The binder covers a surface of short helices and loops on a BFD-like [2Fe-2S] binding domain-containing protein from Bacillota, where nonpolar side chains and exposed backbone lie among charged residues.

Target sequence: MKIFGQAALKIEPCPLCGKSGRPVGGITVRHLLLEAYREEATSEAYFMCMNEDCDVVYYETDGATSFTKQEIEVPIWFKRDANPRYACYCSHVTVEDVMDAVIHQGARTVSEVNRLTGAMKNANCKLNNPLGVCCHGVIQDVIDQGFARLKTGAE

Starting binder, a 67-residue minibinder: QEEEKQRKIEEYIETFSYEQMANMMINASDLFINLMQLGDYLKAADLFEFMMEQEDAMMQVIKRRLQ

The predicted pose of the binder on its target:
Amino acid sequence: MKIFGQAALKIEPCPLCGKSGRPVGGITVRHLLLEAYREEATSEAYFMCMNEDCDVVYYETDGATSFTKQEIEVPIWFKRDANPRYACYCSHVTVEDVMDAVIHQGARTVSEVNRLTGAMKNANCKLNNPLGVCCHGVIQDVIDQGFARLKTGAE
Amino acid sequence: QEEEKQRKIEEYIETFSYEQMANMMINASDLFINLMQLGDYLKAADLFEFMMEQEDAMMQVIKRRLQ
């Protein structure tokens, strides 16, 4: 039995794959939808399906409305078929750009990556990032992956 | 060394204006709240270190203008 009154209602399953999503504001969803679909996005609150193998990107509760990868203006960086794969959408900095900065240019921090790549320079994350949040976490994840690659190669 | 740290700060403020750094801080602050609510304290700590670096750089801009 779950404790009532907690944020249990924040976990909304994806209507296609059934996995939990993350909340996203309607302003972000409407900005990133192809023009043909924007009038269908009338909610102020959506969820993003975080399953890399699922075609659904945005959905609202109770399965009333959902949007797939084909209805979004940009590739979603964690989805399996994303091309290009952006780490920072506002500055069009890719995961490959961040990895190159770490492996070949010696970047060790997000600030150093930003300096070398221009990431976060023109940030408007509410509109441009698929989750409507700052891309710092994604950049840090790629830096961590780069360190792991360098450690293995140094053997 | 402090000389290498100072050089990195100097290079950073040649790349980013104080307005851009302040905007990074606004966006980072919003993400910090989100990460704390999600319980992702390791990412929140990493983000906080990034925020402190931006503050140090903005202070360097101020110091240059006071000279």

Binder helix 1 and the following loop meet the target around Ser111, Arg115 and Lys121. Helix 2 crosses target Met120, Val133 and Cys134, while helix 3 reaches target Val110, His136 and Asp141.

Every structure and effect described here is computed, not measured. Each candidate makes replacements in the template, the best design so far, which at first is the starting binder.

## Candidate 1: Met24Val, Leu31Met, Lys43Arg

In helix 2, Met24 touches target Met120, and Leu31 touches target Val133 and Cys134. Lys43, in helix 3, hydrogen-bonds to the target's Gly137 backbone and forms a salt bridge with its Asp141. Under these replacements, the interface is predicted to become much weaker. No reliable binding arrangement emerges, and no single replacement can be blamed.

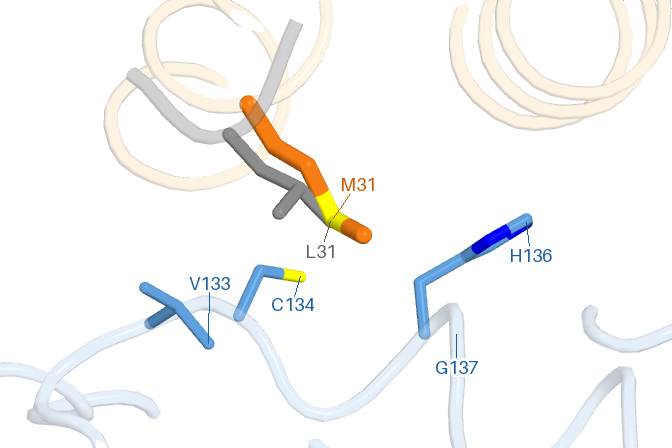
Leu31Met near target Val133 and Cys134, with the old side chain gray, the new one orange and target residues blue. Here and below, any dashes link polar atoms that lie close in one sampled model; some don't hold up in repeat predictions, and the text doesn't count them.

## Candidate 2: Phe50His

Phe50, in helix 3, rests against target Val110, Met120 and His136. With the template as the baseline, histidine sharply lowers predicted affinity. The binder's placement becomes uncertain, probably because a smaller, polar ring suits this largely nonpolar patch poorly.

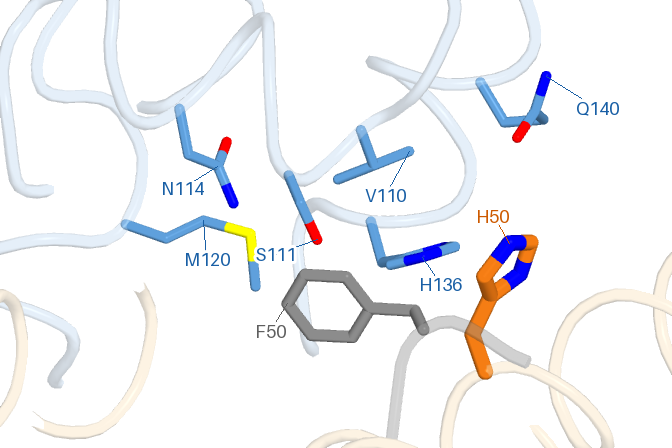
Phe50His near target Val110, Met120 and His136.

## Candidate 3: Tyr12Lys, Phe16Met, Glu53Thr

Tyr12 in helix 1 touches target Ser111, to which Glu53 in helix 3 hydrogen-bonds. The loop residue Phe16 lies against target Asn114, Arg115 and Lys121. The computed verdict is a severely impaired binder, with no dependable fit. Losing both aromatic rings may contribute, though the replacements cannot be separated.

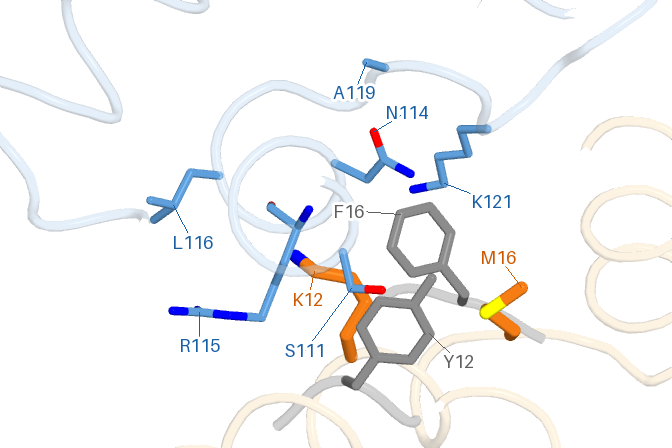
Tyr12Lys and Phe16Met, overlaid on the template's pose, near target Ser111, Arg115 and Lys121.

## Candidate 4: Met24Asn

Asparagine replaces the binder methionine that meets target Met120. Predicted binding deteriorates greatly. Asn24 still reaches that residue, but binder Phe50 loses target Val110, and binder Glu11 approaches the like-charged target Glu112. A short polar amide is probably a poor cover for a greasy methionine.

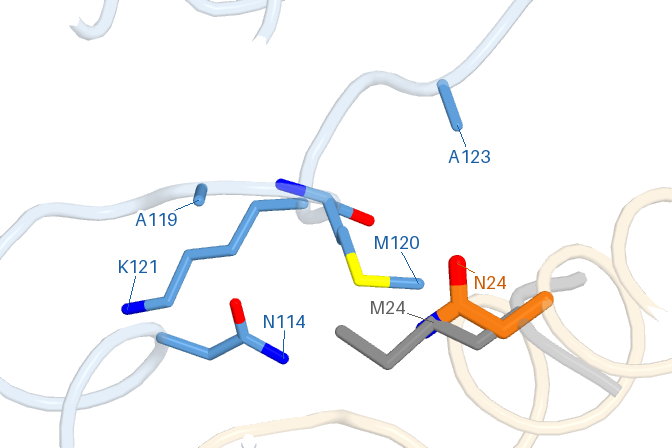
Met24Asn near target Asn114 and Met120.

## Candidate 5: Phe16Glu

Phe16 spans target Asn114, Arg115 and Lys121. With glutamate there, modelled affinity falls steeply. Glu16 only grazes target Lys121, the binder shifts, and helix 1 loses contacts. An acid looks attractive beside arginine and lysine, but their long carbon stems apparently favor a ring to lean on.

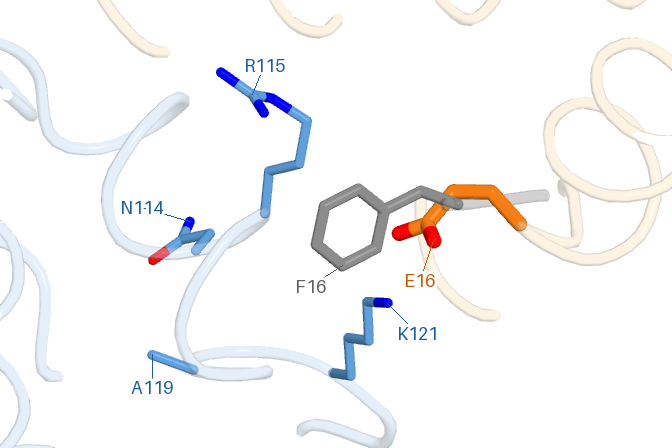
Phe16Glu near target Asn114, Arg115 and Lys121.

## Candidate 6: Leu31Asp

Leu31 covers target Val133 and Cys134. Aspartate is predicted to be detrimental to binding. It keeps only target Cys134, although binder Asn27 gains a hydrogen bond to the target's Cys125 backbone. The likely cost is lost nonpolar contact, together with a charge partly withdrawn from water.

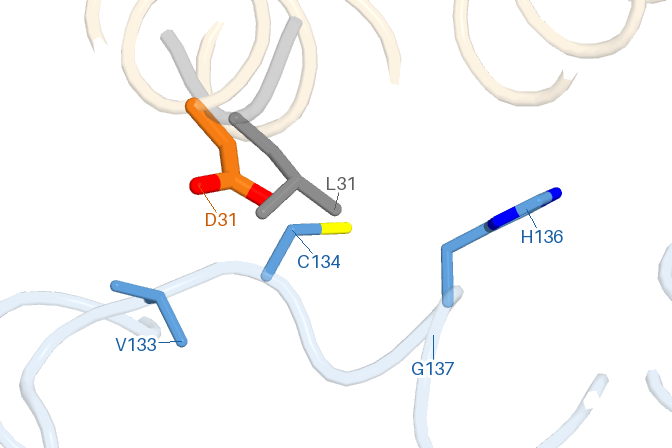
Leu31Asp near target Val133 and Cys134.

## Candidate 7: Asp30Thr

Asp30, in helix 2, has no consistent partner on the target. With threonine, the interface is expected to become weaker. Thr30 finds no partner either, so the contacts do not explain the result.

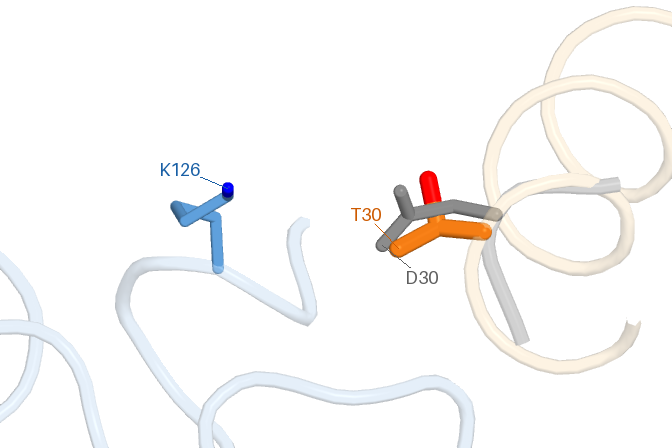
Asp30Thr with target Lys126.

## Candidate 8: Met24Tyr

Tyrosine takes the place of binder Met24, against target Met120. This raises predicted affinity, and Tyr24 enters the template. The ring keeps that contact while helix 1 resettles: Ile9 reaches target Ser111, and Tyr12 moves from there to hydrogen-bond with the target's Asn114 backbone. Binder Thr15 and Phe16 give up some packing. Considering the asparagine result, a large side chain with ample nonpolar surface seems to suit this position.

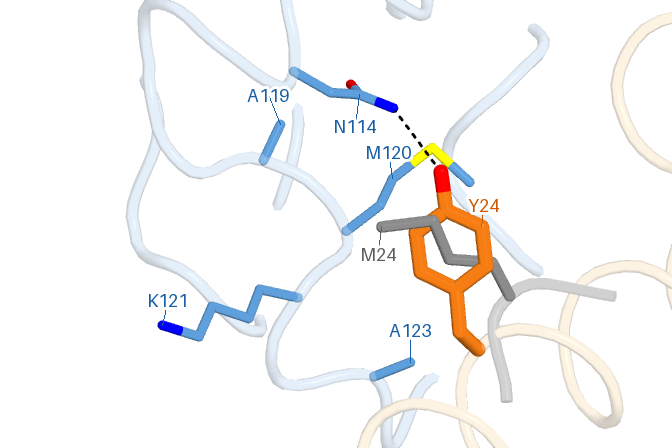
Met24Tyr near target Asn114 and Met120.

## Candidate 9: Leu31Tyr

In the new template, Leu31 touches target Cys134. The tyrosine variant is predicted to be a much poorer binder. Tyr31 also reaches target Val133 and Gly137, but the binder shifts, and Ile9 and Tyr12 lose their new contacts. Accommodating the ring may disturb the other end of the interface.

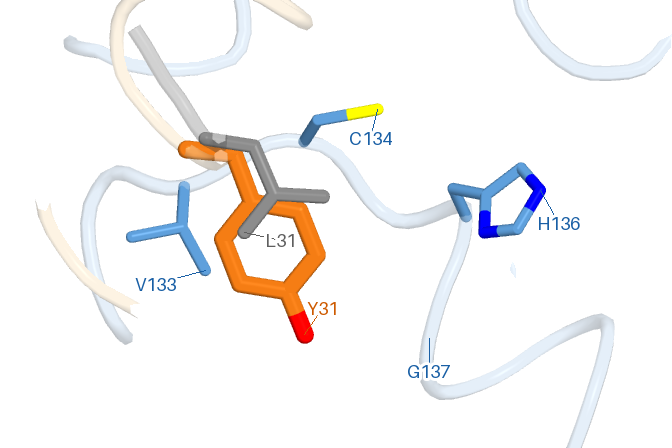
Leu31Tyr near target Val133, Cys134 and Gly137.

## Candidate 10: Asn34Tyr

Asn34, in helix 2, hydrogen-bonds to target Arg22 in the starting design but has no lasting contact in the template. With tyrosine, computed binding improves, and Tyr34 is carried forward. It lies against target Pro23 and Val133 and hydrogen-bonds to that proline's backbone. Its longer reach probably puts an idle position to work.

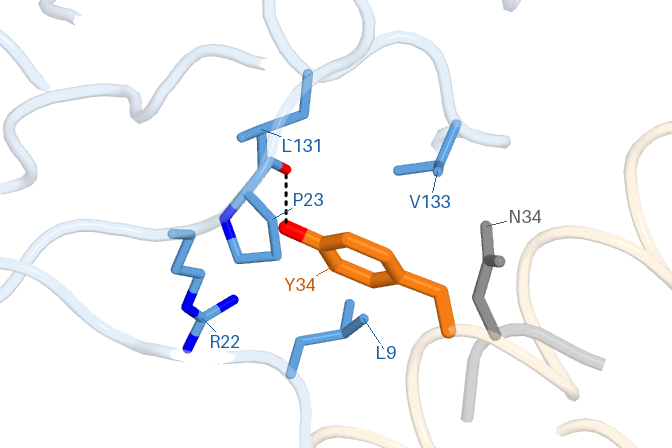
Asn34Tyr near target Arg22, Pro23 and Val133.

## Candidate 11: Glu11Asp, Gln20Asn, Lys43Gly

Glu11 in helix 1 brushes target Arg115. Gln20 in helix 2 touches target Lys121 and hydrogen-bonds to target Asn122, while Lys43 pairs with target Asp141. Predicted affinity drops far below the template's, and no trustworthy complex forms. Every replacement shortens a side chain, so polar partners may fall out of reach; glycine can also destabilize a helix.

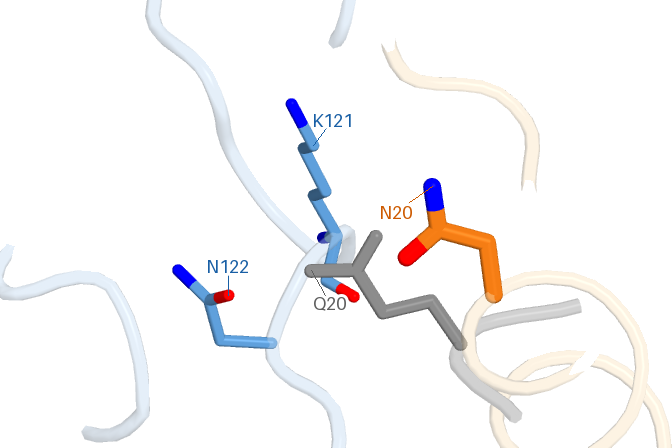
Gln20Asn, overlaid on the template's pose, near target Lys121 and Asn122.

## Candidate 12: Leu31Tyr

With Tyr34 present, binder Leu31 touches target Val133 and Cys134. Tyrosine at 31 is predicted to be strongly detrimental to binding. It adds contact with target His136, but the binder moves and Ile9 loses target Ser111. Again, a local gain seems to cost the overall fit.

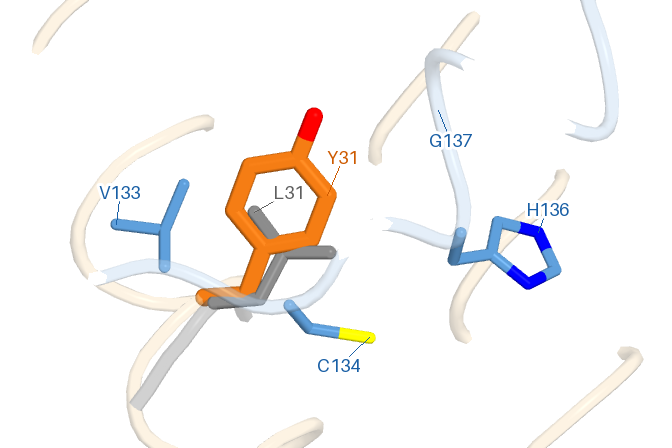
Leu31Tyr near target Val133, Cys134 and His136.

## Candidate 13: Asp30Gly, Leu31Val, Leu47Glu

Asp30 skims target Lys126, Leu31 covers target Val133 and Cys134, and Leu47 in helix 3 meets target His136. Under these replacements, the modelled interface becomes far weaker, and the binder cannot be placed reliably. Reduced nonpolar coverage and a glycine within helix 2 are both plausible causes.

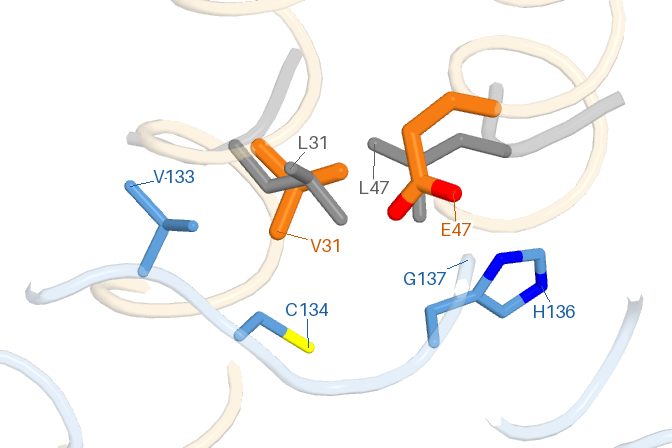
Leu31Val and Leu47Glu, overlaid on the template's pose, near target Val133, Cys134 and His136.

## Candidate 14: Tyr24Met, Leu31Tyr, Gln37Leu

Tyr24 covers target Met120 and now hydrogen-bonds to target Asn114. Further along helix 2, Leu31 meets target Val133 and Cys134, and Gln37 meets target Leu9. The replacements keep predicted affinity near baseline, so the template stays.

Met24 lacks the hydrogen bond, Tyr31 extends to target His136 and Gly137, and Leu37 retains target Leu9. Since Tyr31 alone fares so poorly, its companions apparently accommodate it or offset its cost.

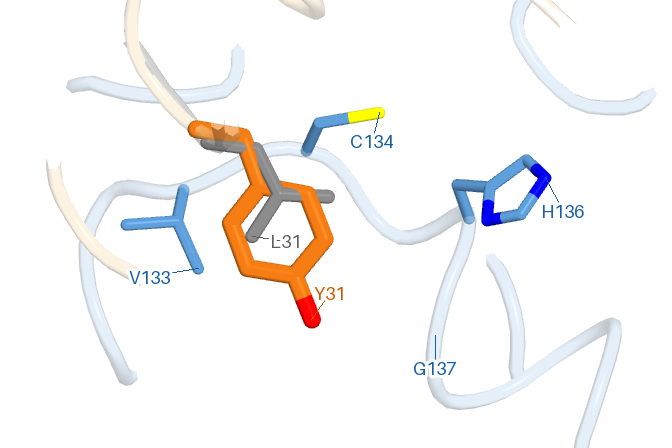
Leu31Tyr with target Val133, Cys134, His136 and Gly137.

## Candidate 15: Leu31Tyr, Gln37Leu, Leu47Val

Leu31 touches target Val133 and Cys134, Gln37 touches target Leu9, and Leu47 touches target His136. The computed verdict is an improved binder, and all three replacements join the template.

Tyr31 adds target His136 and Gly137, Leu37 meets target Phe4, and Val47 keeps target His136. The smaller valine may leave room for the tyrosine. However, Leu37 occurs in both combinations that tolerate Tyr31, so no one replacement earns the credit.

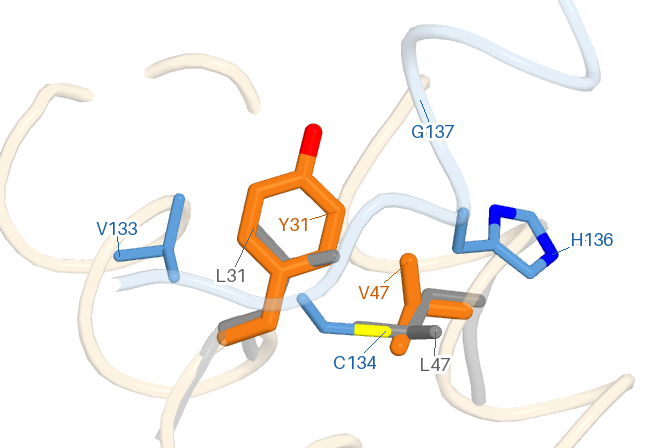
Leu31Tyr and Leu47Val near target Val133, Cys134, His136 and Gly137.

## Candidate 16: Tyr24Met

Tyr24 lies on target Met120 and hydrogen-bonds to target Asn114. With methionine restored, predicted binding deteriorates. Met24 touches target Met120 and Lys121, but the hydrogen bond disappears and binder Ile9 leaves target Ser111. This suggests that tyrosine contributes both its hydroxyl and a better seating for helix 1.

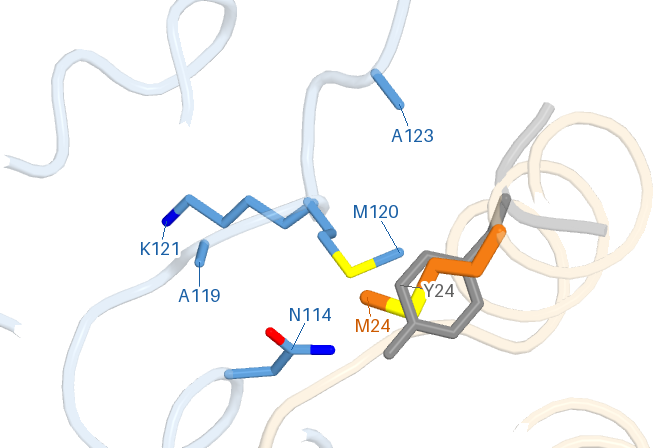
Tyr24Met near target Asn114, Met120 and Lys121.

## Candidate 17: Tyr12Gln, Tyr24Met, Asn27Val

Tyr12 hydrogen-bonds to the target backbone at Asn114, Gly118 and Ala119, and its packing extends to target Arg115 and Lys121. Tyr24 engages target Asn114 and Met120, while Asn27 in helix 2 touches target Ala123 and Cys125. For this variant, expected affinity falls sharply.

Gln12 keeps only target Asn114 and Arg115, Met24 lacks tyrosine's hydrogen bond, and Val27 adds target Cys134. The loss exceeds that from Tyr24Met alone, plausibly because Tyr12's network shrinks, although Val27 may contribute.

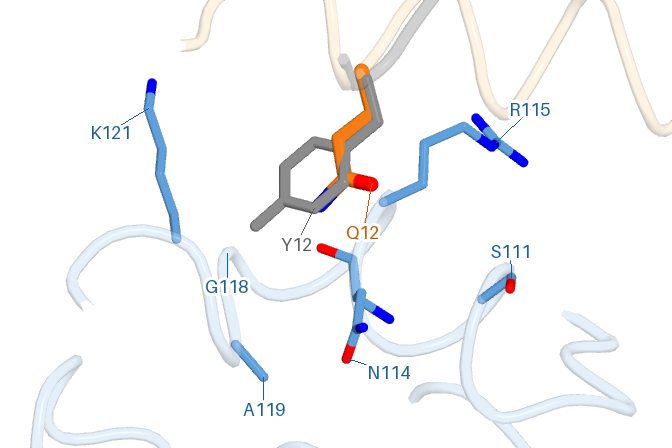
Tyr12Gln near target Asn114, Arg115, Gly118 and Ala119.

## What this target wants

The best design is candidate 15, which carries Met24Tyr, Leu31Tyr, Asn34Tyr, Gln37Leu and Leu47Val. It is predicted to bind far better than the start, with a confidently modelled interface.

Final sequence: QEEEKQRKIEEYIETFSYEQMANYMINASDYFIYLMLLGDYLKAADVFEFMMEQEDAMMQVIKRRLQ

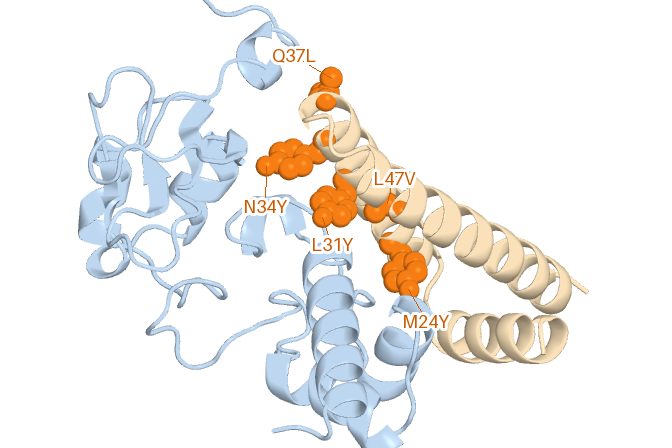
The final complex, with the target pale blue, the binder pale orange and side chains that differ from the start as orange spheres.

The predictions favor aromatic side chains along the interface. Binder Tyr24 and Phe50 cover target Met120, Phe16 leans on target Lys121, and Tyr34 reaches target Pro23. Tyrosine appears especially useful where it can both pack and hydrogen-bond, as at binder positions 24, 34 and probably 12. Around these, binder Gln20 and Lys43 supply polar partners for target Asn122 and Asp141, though their importance is tested only in combination.

Binder position 31 depends on its surroundings. Leucine is preferred when nothing else changes, while tyrosine is favored together with Leu37 and Val47.

The predictions disfavor acids at binder positions 16 and 31, a short polar residue at 24, and histidine at 50. They also warn against bulk that gains local contacts while displacing helix 1.